How does a small protein grip a surface made largely of loops, hydroxyl groups and charged side chains, all of which are comfortable in water? That is the problem posed by this site on phosphoribosyl-AMP cyclohydrolase, since any polar group that a binder buries needs a partner to replace the water it loses.

The target sequence is: MKPNFSKGLLPAVVIEEGTKEVLMLAYMNEEAYEKTLKTKRTWFYSRSRRSLWNKGETSGHVQHVQSLYLDCDQDAIVVFVKQVGPACHTGEKTCFHYKII

We start from this 93-residue helical minibinder: GLSEDEFYARLDRLMRRLARAVREHPGEVPHMAARLAQKIDAVKENPEHLEELVEHVEEMEREARRSPEFRRELRELRRELRRLLREYRRLNR

Here is the predicted structure of the unmutated complex.
């Protein structure tokens, strides 16, 4: 079973393995997905840069892949990780730290 | 102006030079070096964070006091990054 990249990039929701907290949302193309599987480090695709990026490669705030799931239509990805340091560029643990309700 | 490919190639090169310069002067602004690495990662994720990176380099330039060579290098890198920020804004109109 493989992700369906025929329509472009797929959303990848990154979840902390132990706490099950949602850390961030980013996007993968096929190459980013394959590198993520091969290296067990999260790789994503930046639409604006039109290039891959490896989460935390400069700061050391990397994400070690524990498991990865596709949704039932194979058009979304969930990645469970062991996160080193904060996941958000703001320094917060997660990128979802602004509560609306 | 620069093509998108030329822009990102220059941006990547400048970010590598910046990281190297800080590693070569570890005692100058240690409290800012870790934050710099986070801002470089943020730009790799999304170039919209380029202005925040430039602002951080400007602050590092002001705080560097021990090595005139380091401060001169930061000034050069800041100027080049500021030029790239102008190019980024042009490319995204």
């Amino acid at each position: 079973m493989k992700p369906n990249f025929s329509k472009g990039l797929l959303p990848a929701v990154v979840i902390e393995e132990g706490t099950k907290e949602v850390l961030m949302l980013a996007y993968m193309n096929e190459e980013a997905y394959e590198k993520t599987l091969k290296t067990k480090r999260t790789w994503f695709y930046s639409r604006s840069r039109r290039s891959l990026w490896n989460k935390g490669e400069t700061s050391g705030h990397v994400q070690h892949v524990q498991s990865l799931y596709l949704d039932c239509d194979q058009d979304a990805i969930v990645v469970f990780v062991k996160q080193v340091g904060p996941a958000c560029h703001t320094g917060e643990k997660t990128c979802f730290h602004y509560k609306i309700i | 102006g620069l093509s998108e490919d030329e822009f990102y190639a220059r941006l990547d090169r400048l970010m590598r030079r910046l990281a190297r310069a800080v590693r070569e002067h570890p005692g100058e602004v240690p409290h800012m070096a870790a934050r710099l690495a986070q801002k470089i990662d943020a730009v790799k994720e999304n170039p919209e964070h380029l202005e925040e990176l430039v602002e951080h380099v400007e602050e590092m330039e002001r705080e560097a006091r021990r090595s005139p060579e380091f401060r001169r290098e930061l000034r050069e890198l800041r100027r080049e990054l500021r030029r790239l920020l102008r190019e980024y804004r042009r490319l995204n109109r």

Every structure and outcome here comes from computer prediction, not from a bench experiment. Each step mutates the best design so far. Target residues are always labelled as such, and all others belong to the binder.

## Step 1: Bulk on helix 2

Q: What happens with R35W and A37R?

A: The pair is predicted to weaken binding and is dropped. R35 grazes target H89, T90 and G91, whereas tryptophan finds no lasting partner. A37 rests against target T58 and S59, while arginine keeps only the threonine. H49 gains a hydrogen bond to target H89, apparently too little to compensate.

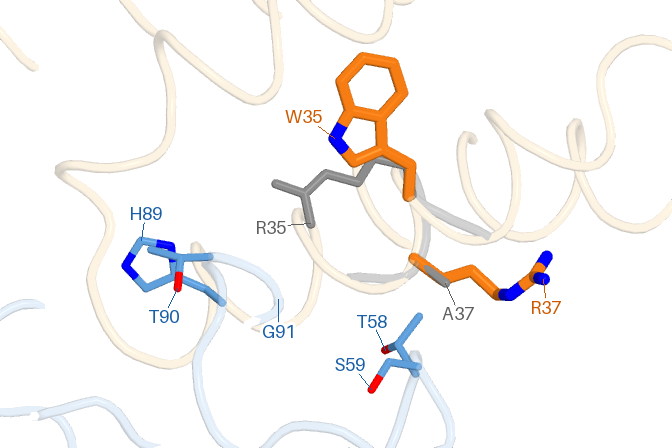
A37R and R35W near target T58, S59 and H89, with old side chains gray, new ones orange and target residues blue. Dashes in these pictures mark polar contacts in a single prediction; the text goes by what most predictions agree on, which may be fewer bonds.

## Step 2: Removing positive charge

Q: Can helix 2 take the nonpolar mutations R35M and K44L?

A: The variant scores below the starting design, which stays. K44 normally lies against target E57, forms a salt bridge with it and hydrogen-bonds to target T58. Leucine can make neither bond, but the variant has no reliable placement, and R35M may share the blame.

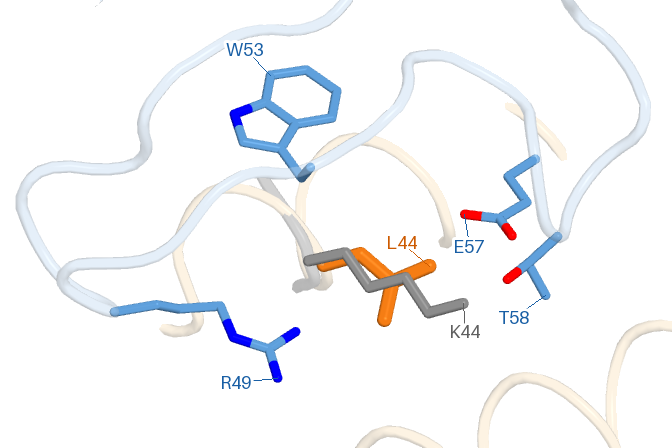
K44L with target R49, W53, E57 and T58.

## Step 3: From ring to acid

Q: What does Y8D do on helix 1?

A: It is predicted to strengthen binding, and we carry it forward. Tyrosine leans on target R49 and hydrogen-bonds to the backbone of target S48. Aspartate instead makes a salt bridge and a backbone hydrogen bond with target R49. Pairing that charge seems to outweigh P47's lost contact with target S48.

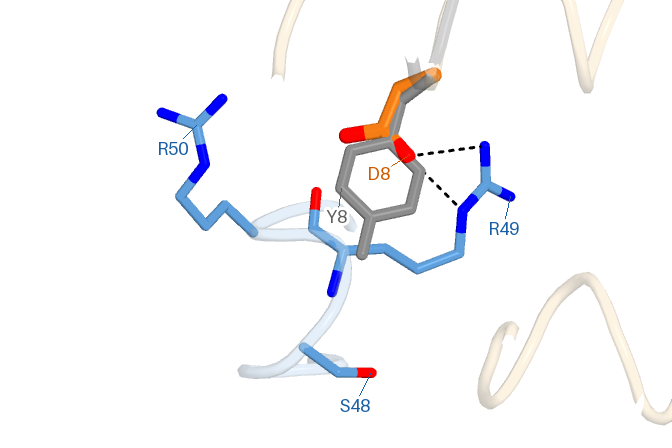
Y8D beside target S48, R49 and R50.

## Step 4: An acid at position 34

Q: How does A34E fare on helix 2?

A: It scores about level with the best design so far and is not kept. Neither side chain holds a steady contact with the target. N46 gains a hydrogen bond to target S48, without evident benefit.

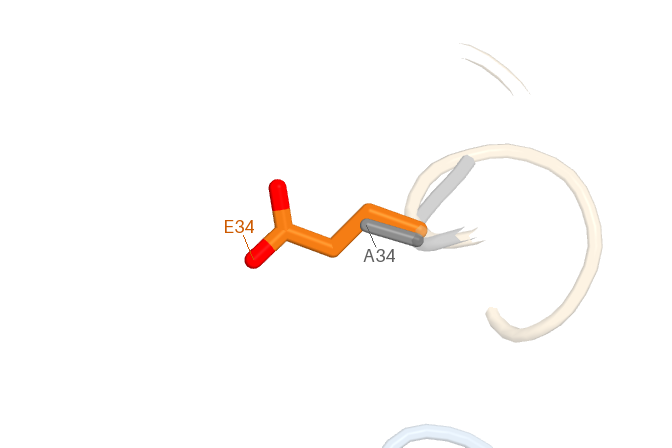
A34E, with no target residue near enough to draw.

## Step 5: Smaller polar groups

Q: What about K44S on helix 2 with H49N on helix 3?

A: Predicted binding weakens, so both are discarded. Serine gives up the lysine's bonds to target E57 and T58, and asparagine only skims target H89, where histidine packs. Both replacements may simply be too short.

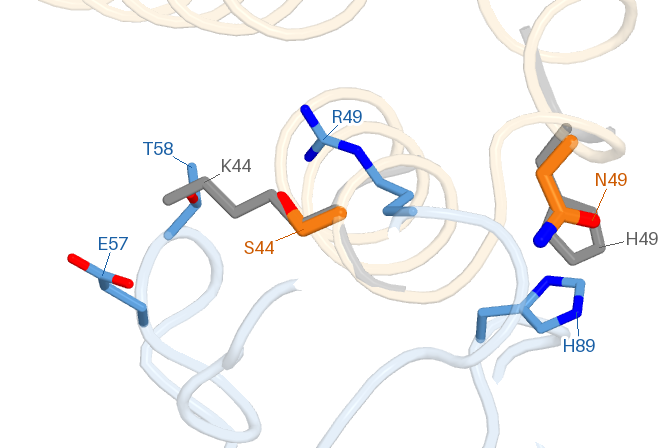
K44S and H49N with target R49, E57, T58 and H89.

## Step 6: Two alanines become acids

Q: Suppose A34E returns, with A19D on helix 1?

A: This pair scores above the best design so far, and both stay. Neither alanine has a steady contact, but D19 now brushes target T58 and E34 brushes target H61. R23 gains a hydrogen bond to the backbone of target T58, and N46 one to target S48. Since A34E alone changes little, A19D seems to matter, alone or with E34, perhaps by positioning R23 one turn away.

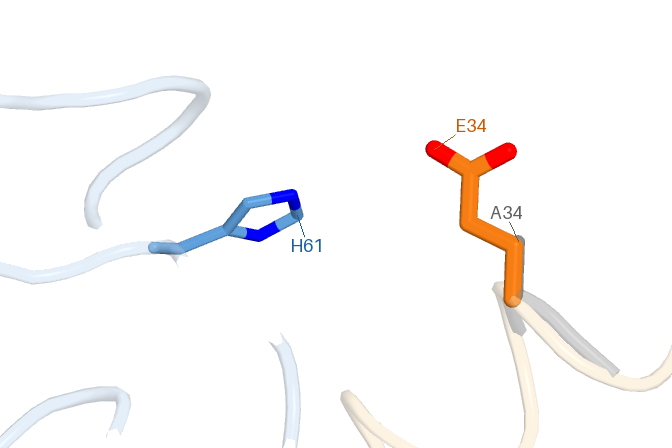
A34E beside target H61.

## Step 7: Positions 38 and 41

Q: What follows from Q38H and D41S on helix 2?

A: The variant scores far below the best design so far and is dropped. Q38 normally rests on target H61. D41 nestles against target G56 and T58 and hydrogen-bonds to both backbone and side chains of target T58 and S59. Serine probably cannot sustain that network, though the variant's placement is uncertain and neither mutation is isolated.

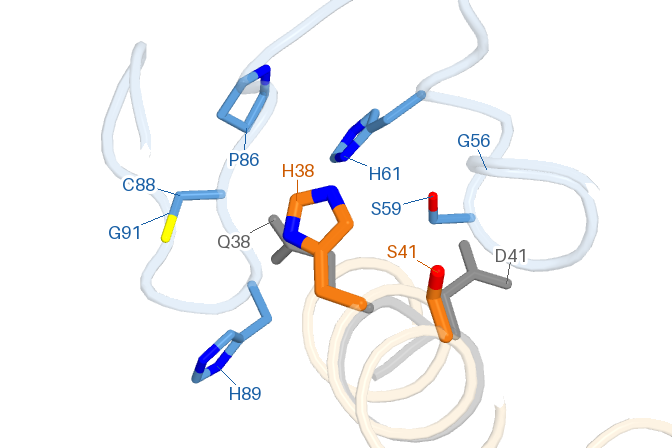
D41S and Q38H laid onto the earlier design's pose, near target G56, S59, H61 and H89.

## Step 8: Trading polarity

Q: How does helix 2 respond to I40N and E45F?

A: They are predicted to weaken binding greatly, and neither is kept. Beforehand, I40 packs against target T58, while E45 lies on target W53 and makes a backbone hydrogen bond to target S46. No dependable arrangement emerges afterwards, so lost packing and crowding by the ring are only guesses.

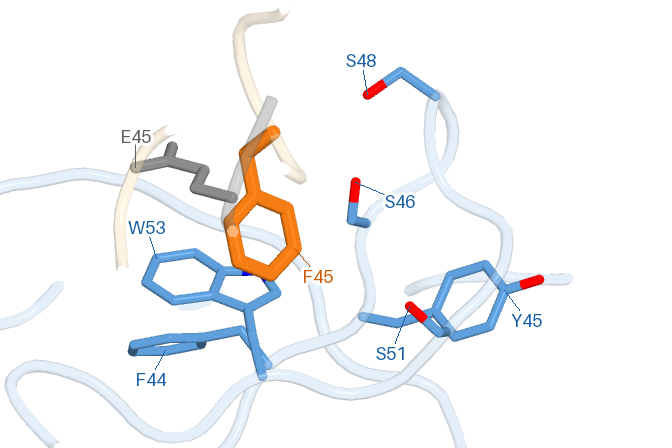
E45F laid onto the earlier design's pose, near target S46, S48, S51 and W53.

## Step 9: Adjacent residues

Q: And I40K with D41T, on the same helix?

A: Predicted binding falls sharply, and we discard the pair. The binder cannot be placed with confidence. Lysine puts charge where isoleucine meets target T58, and threonine lacks the carboxylate that bonds to target T58 and S59, so either could be responsible.

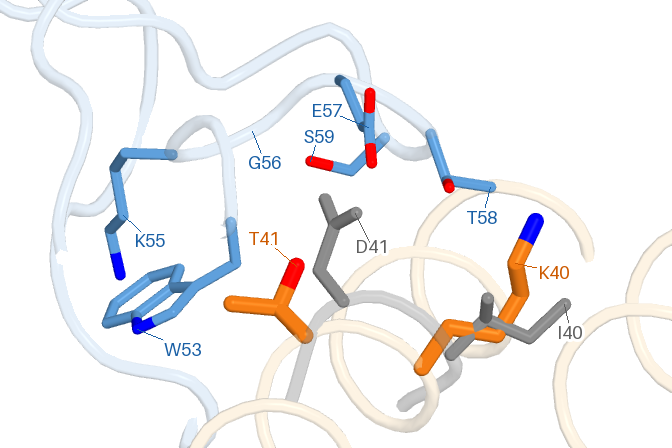
D41T and I40K laid onto the earlier design's pose, near target G56, E57, T58 and S59.

## Step 10: An acid at position 11

Q: What do you expect from L11E on helix 1?

A: It scores far below the best design so far and is rejected. Leucine hardly reaches target R49, while glutamate forms a salt bridge with it. However, D8 loses its own salt bridge and backbone hydrogen bond to that arginine, suggesting that the acids compete for one partner.

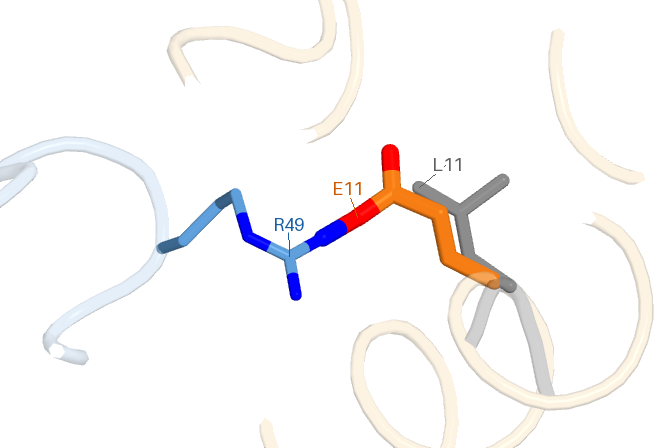
L11E beside target R49.

## Step 11: Moving a charge

Q: What if D12I on helix 1 accompanies N46D in the loop after helix 2?

A: Together they are predicted to strengthen binding, and both are carried forward. Position 12 trades a salt bridge with target R49 for packing, plausibly because arginine also offers a hydrocarbon stem. D46 keeps the hydrogen bond to target S48.

The neighbors rearrange too. D8 gains a hydrogen bond to target S51 but loses a salt bridge with target R50 and its backbone bond to target R49, while K44 gains a backbone bond to target R49. Neither mutation can take sole credit.

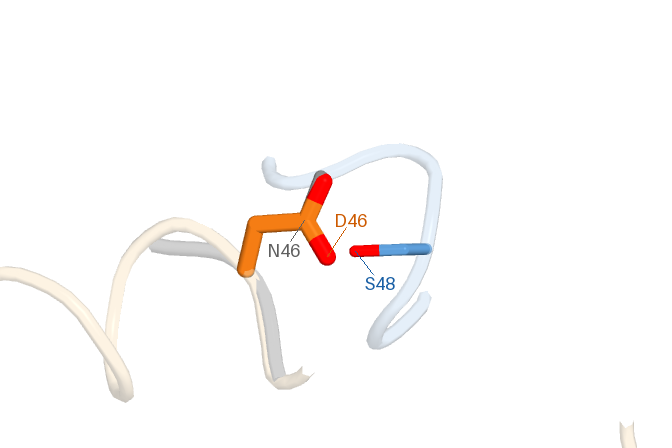
N46D beside target S48.

## Step 12: Positions 37 and 49

Q: How do A37D on helix 2 and H49L on helix 3 compare?

A: They score far below the best design so far and are dropped. Position 37 still meets target T58 and S59, and position 49 still meets target H89, so local contacts do not explain the result. Farther away, D8 and I12 stop packing against target R49, hinting at a shifted binder.

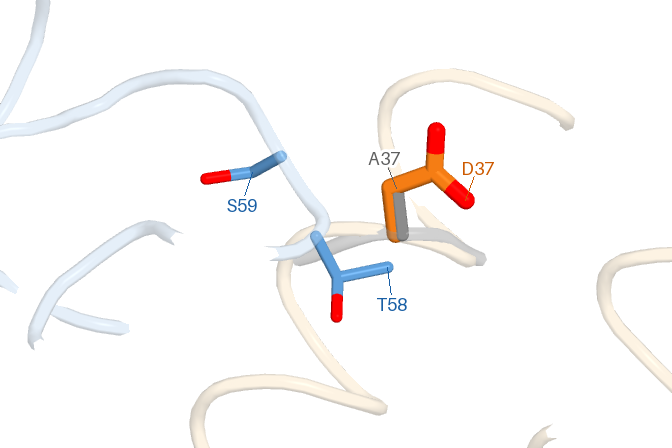
A37D with target T58 and S59.

## Step 13: One smaller, one larger

Q: What comes of I12A on helix 1 and A42T on helix 2?

A: Much weaker binding is predicted, so neither stays. A12 only grazes target R49, probably lacking isoleucine's reach. T42 keeps alanine's contact with target H89, but H49 loses its packing there, and R23 loses its bond to target T58.

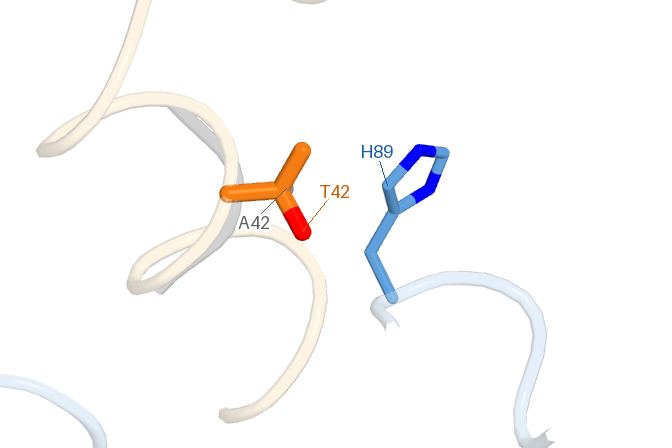
A42T beside target H89.

## Step 14: A ring and an amide

Q: Where does I40H on helix 2 lead, with the loop reversion D46N?

A: The pair scores far below the best design so far and is discarded. Histidine still rests on target T58, but N46 slips from a hydrogen bond to a glancing contact with target S48. I12 also loses target R49, and R23 its bond to target T58. Either mutation could cause this loosening.

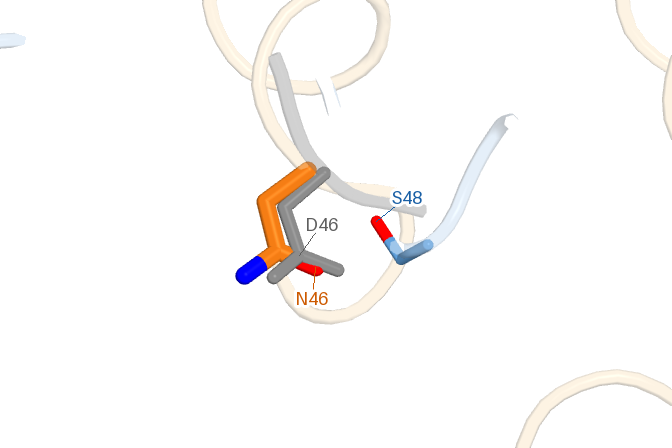
D46N beside target S48.

## Step 15: An amide at position 8

Q: What does D8Q do on helix 1?

A: It is predicted to weaken binding greatly, so D8 stays. Glutamine packs against target R49 and hydrogen-bonds to it, but the salt bridge and the bond to target S51 vanish, as does I12's packing. A short, charged side chain appears to fit better.

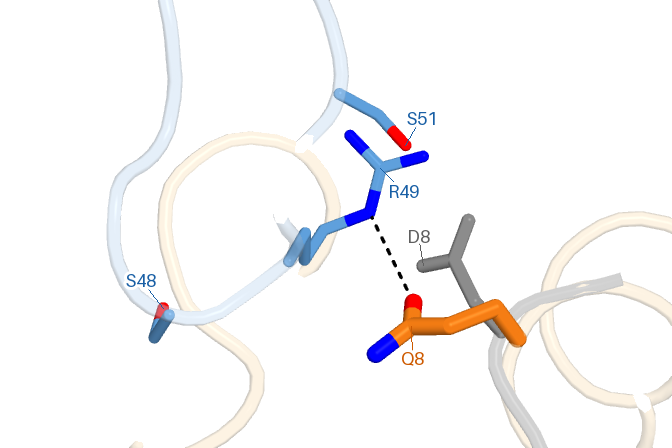
D8Q with target S48, R49 and S51.

## Step 16: A ring in the loop

Q: How does D46Y fare alone?

A: It scores far below the best design so far and is dropped. Tyrosine only skims target S48, where aspartate hydrogen-bonds. P47 gains packing against that serine, but this apparently cannot replace a compact polar partner.

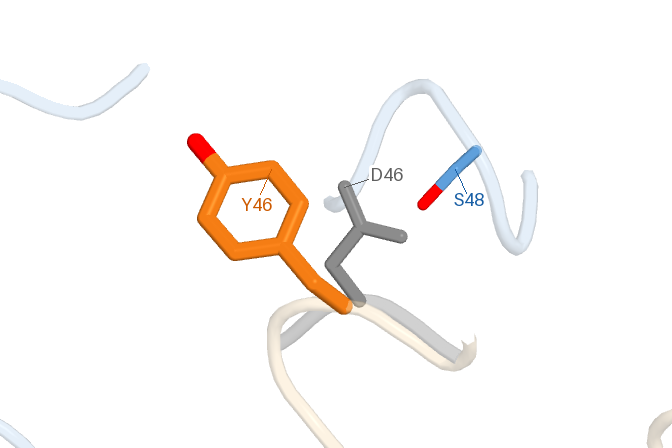
D46Y beside target S48.

## Step 17: Two reversions

Q: What if D8Y and D46N restore the original residues in helix 1 and the loop?

A: Predicted binding is far weaker, and neither is kept. N46 retains the hydrogen bond to target S48, and Y8 recovers its original contacts. Yet D8's salt bridge with target R49 and bond to target S51 are gone, along with I12's packing. This fits a preference for aspartate at position 8, though D46N may contribute.

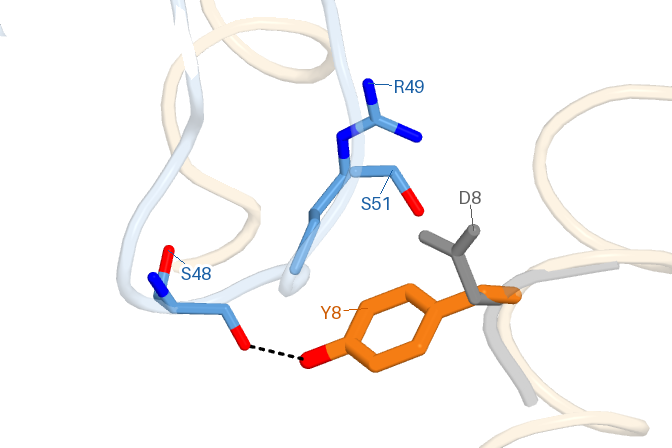
D8Y with target S48, R49 and S51.

## What the target wants

The best design comes from step 11. It carries Y8D, D12I, A19D, A34E and N46D, scores far above the start and has a confidently predicted interface.

Its sequence is: GLSEDEFDARLIRLMRRLDRAVREHPGEVPHMAERLAQKIDAVKEDPEHLEELVEHVEEMEREARRSPEFRRELRELRRELRRLLREYRRLNR

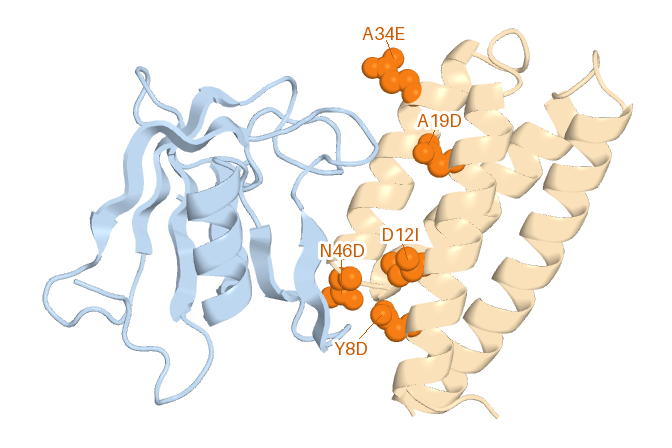
The final complex, with the target pale blue, the binder pale orange and side chains that differ from the start as orange spheres.

Around target R49, the predictions favor a division of labor: aspartate at position 8 pairs with the charge while isoleucine at 12 supplies packing. Nearby, E4 pairs with target R50, and aspartate at 46 hydrogen-bonds to target S48.

At the loop around target T58, they favor keeping D41's carboxylate, nonpolar I40, small A37 and the long, positive K44, with D19 and R23 approaching from helix 1. Q38 meets target H61, E45 meets target W53, and A42 and H49 pack against target H89. Most of this evidence comes from paired mutations, so individual requirements are less certain.

The predictions argue against a competing acid at 11, glutamine or tyrosine at 8, a large ring at 46, and disturbing positions 40, 41 and 44. On this surface, a new contact has to be weighed against those its neighbors lose.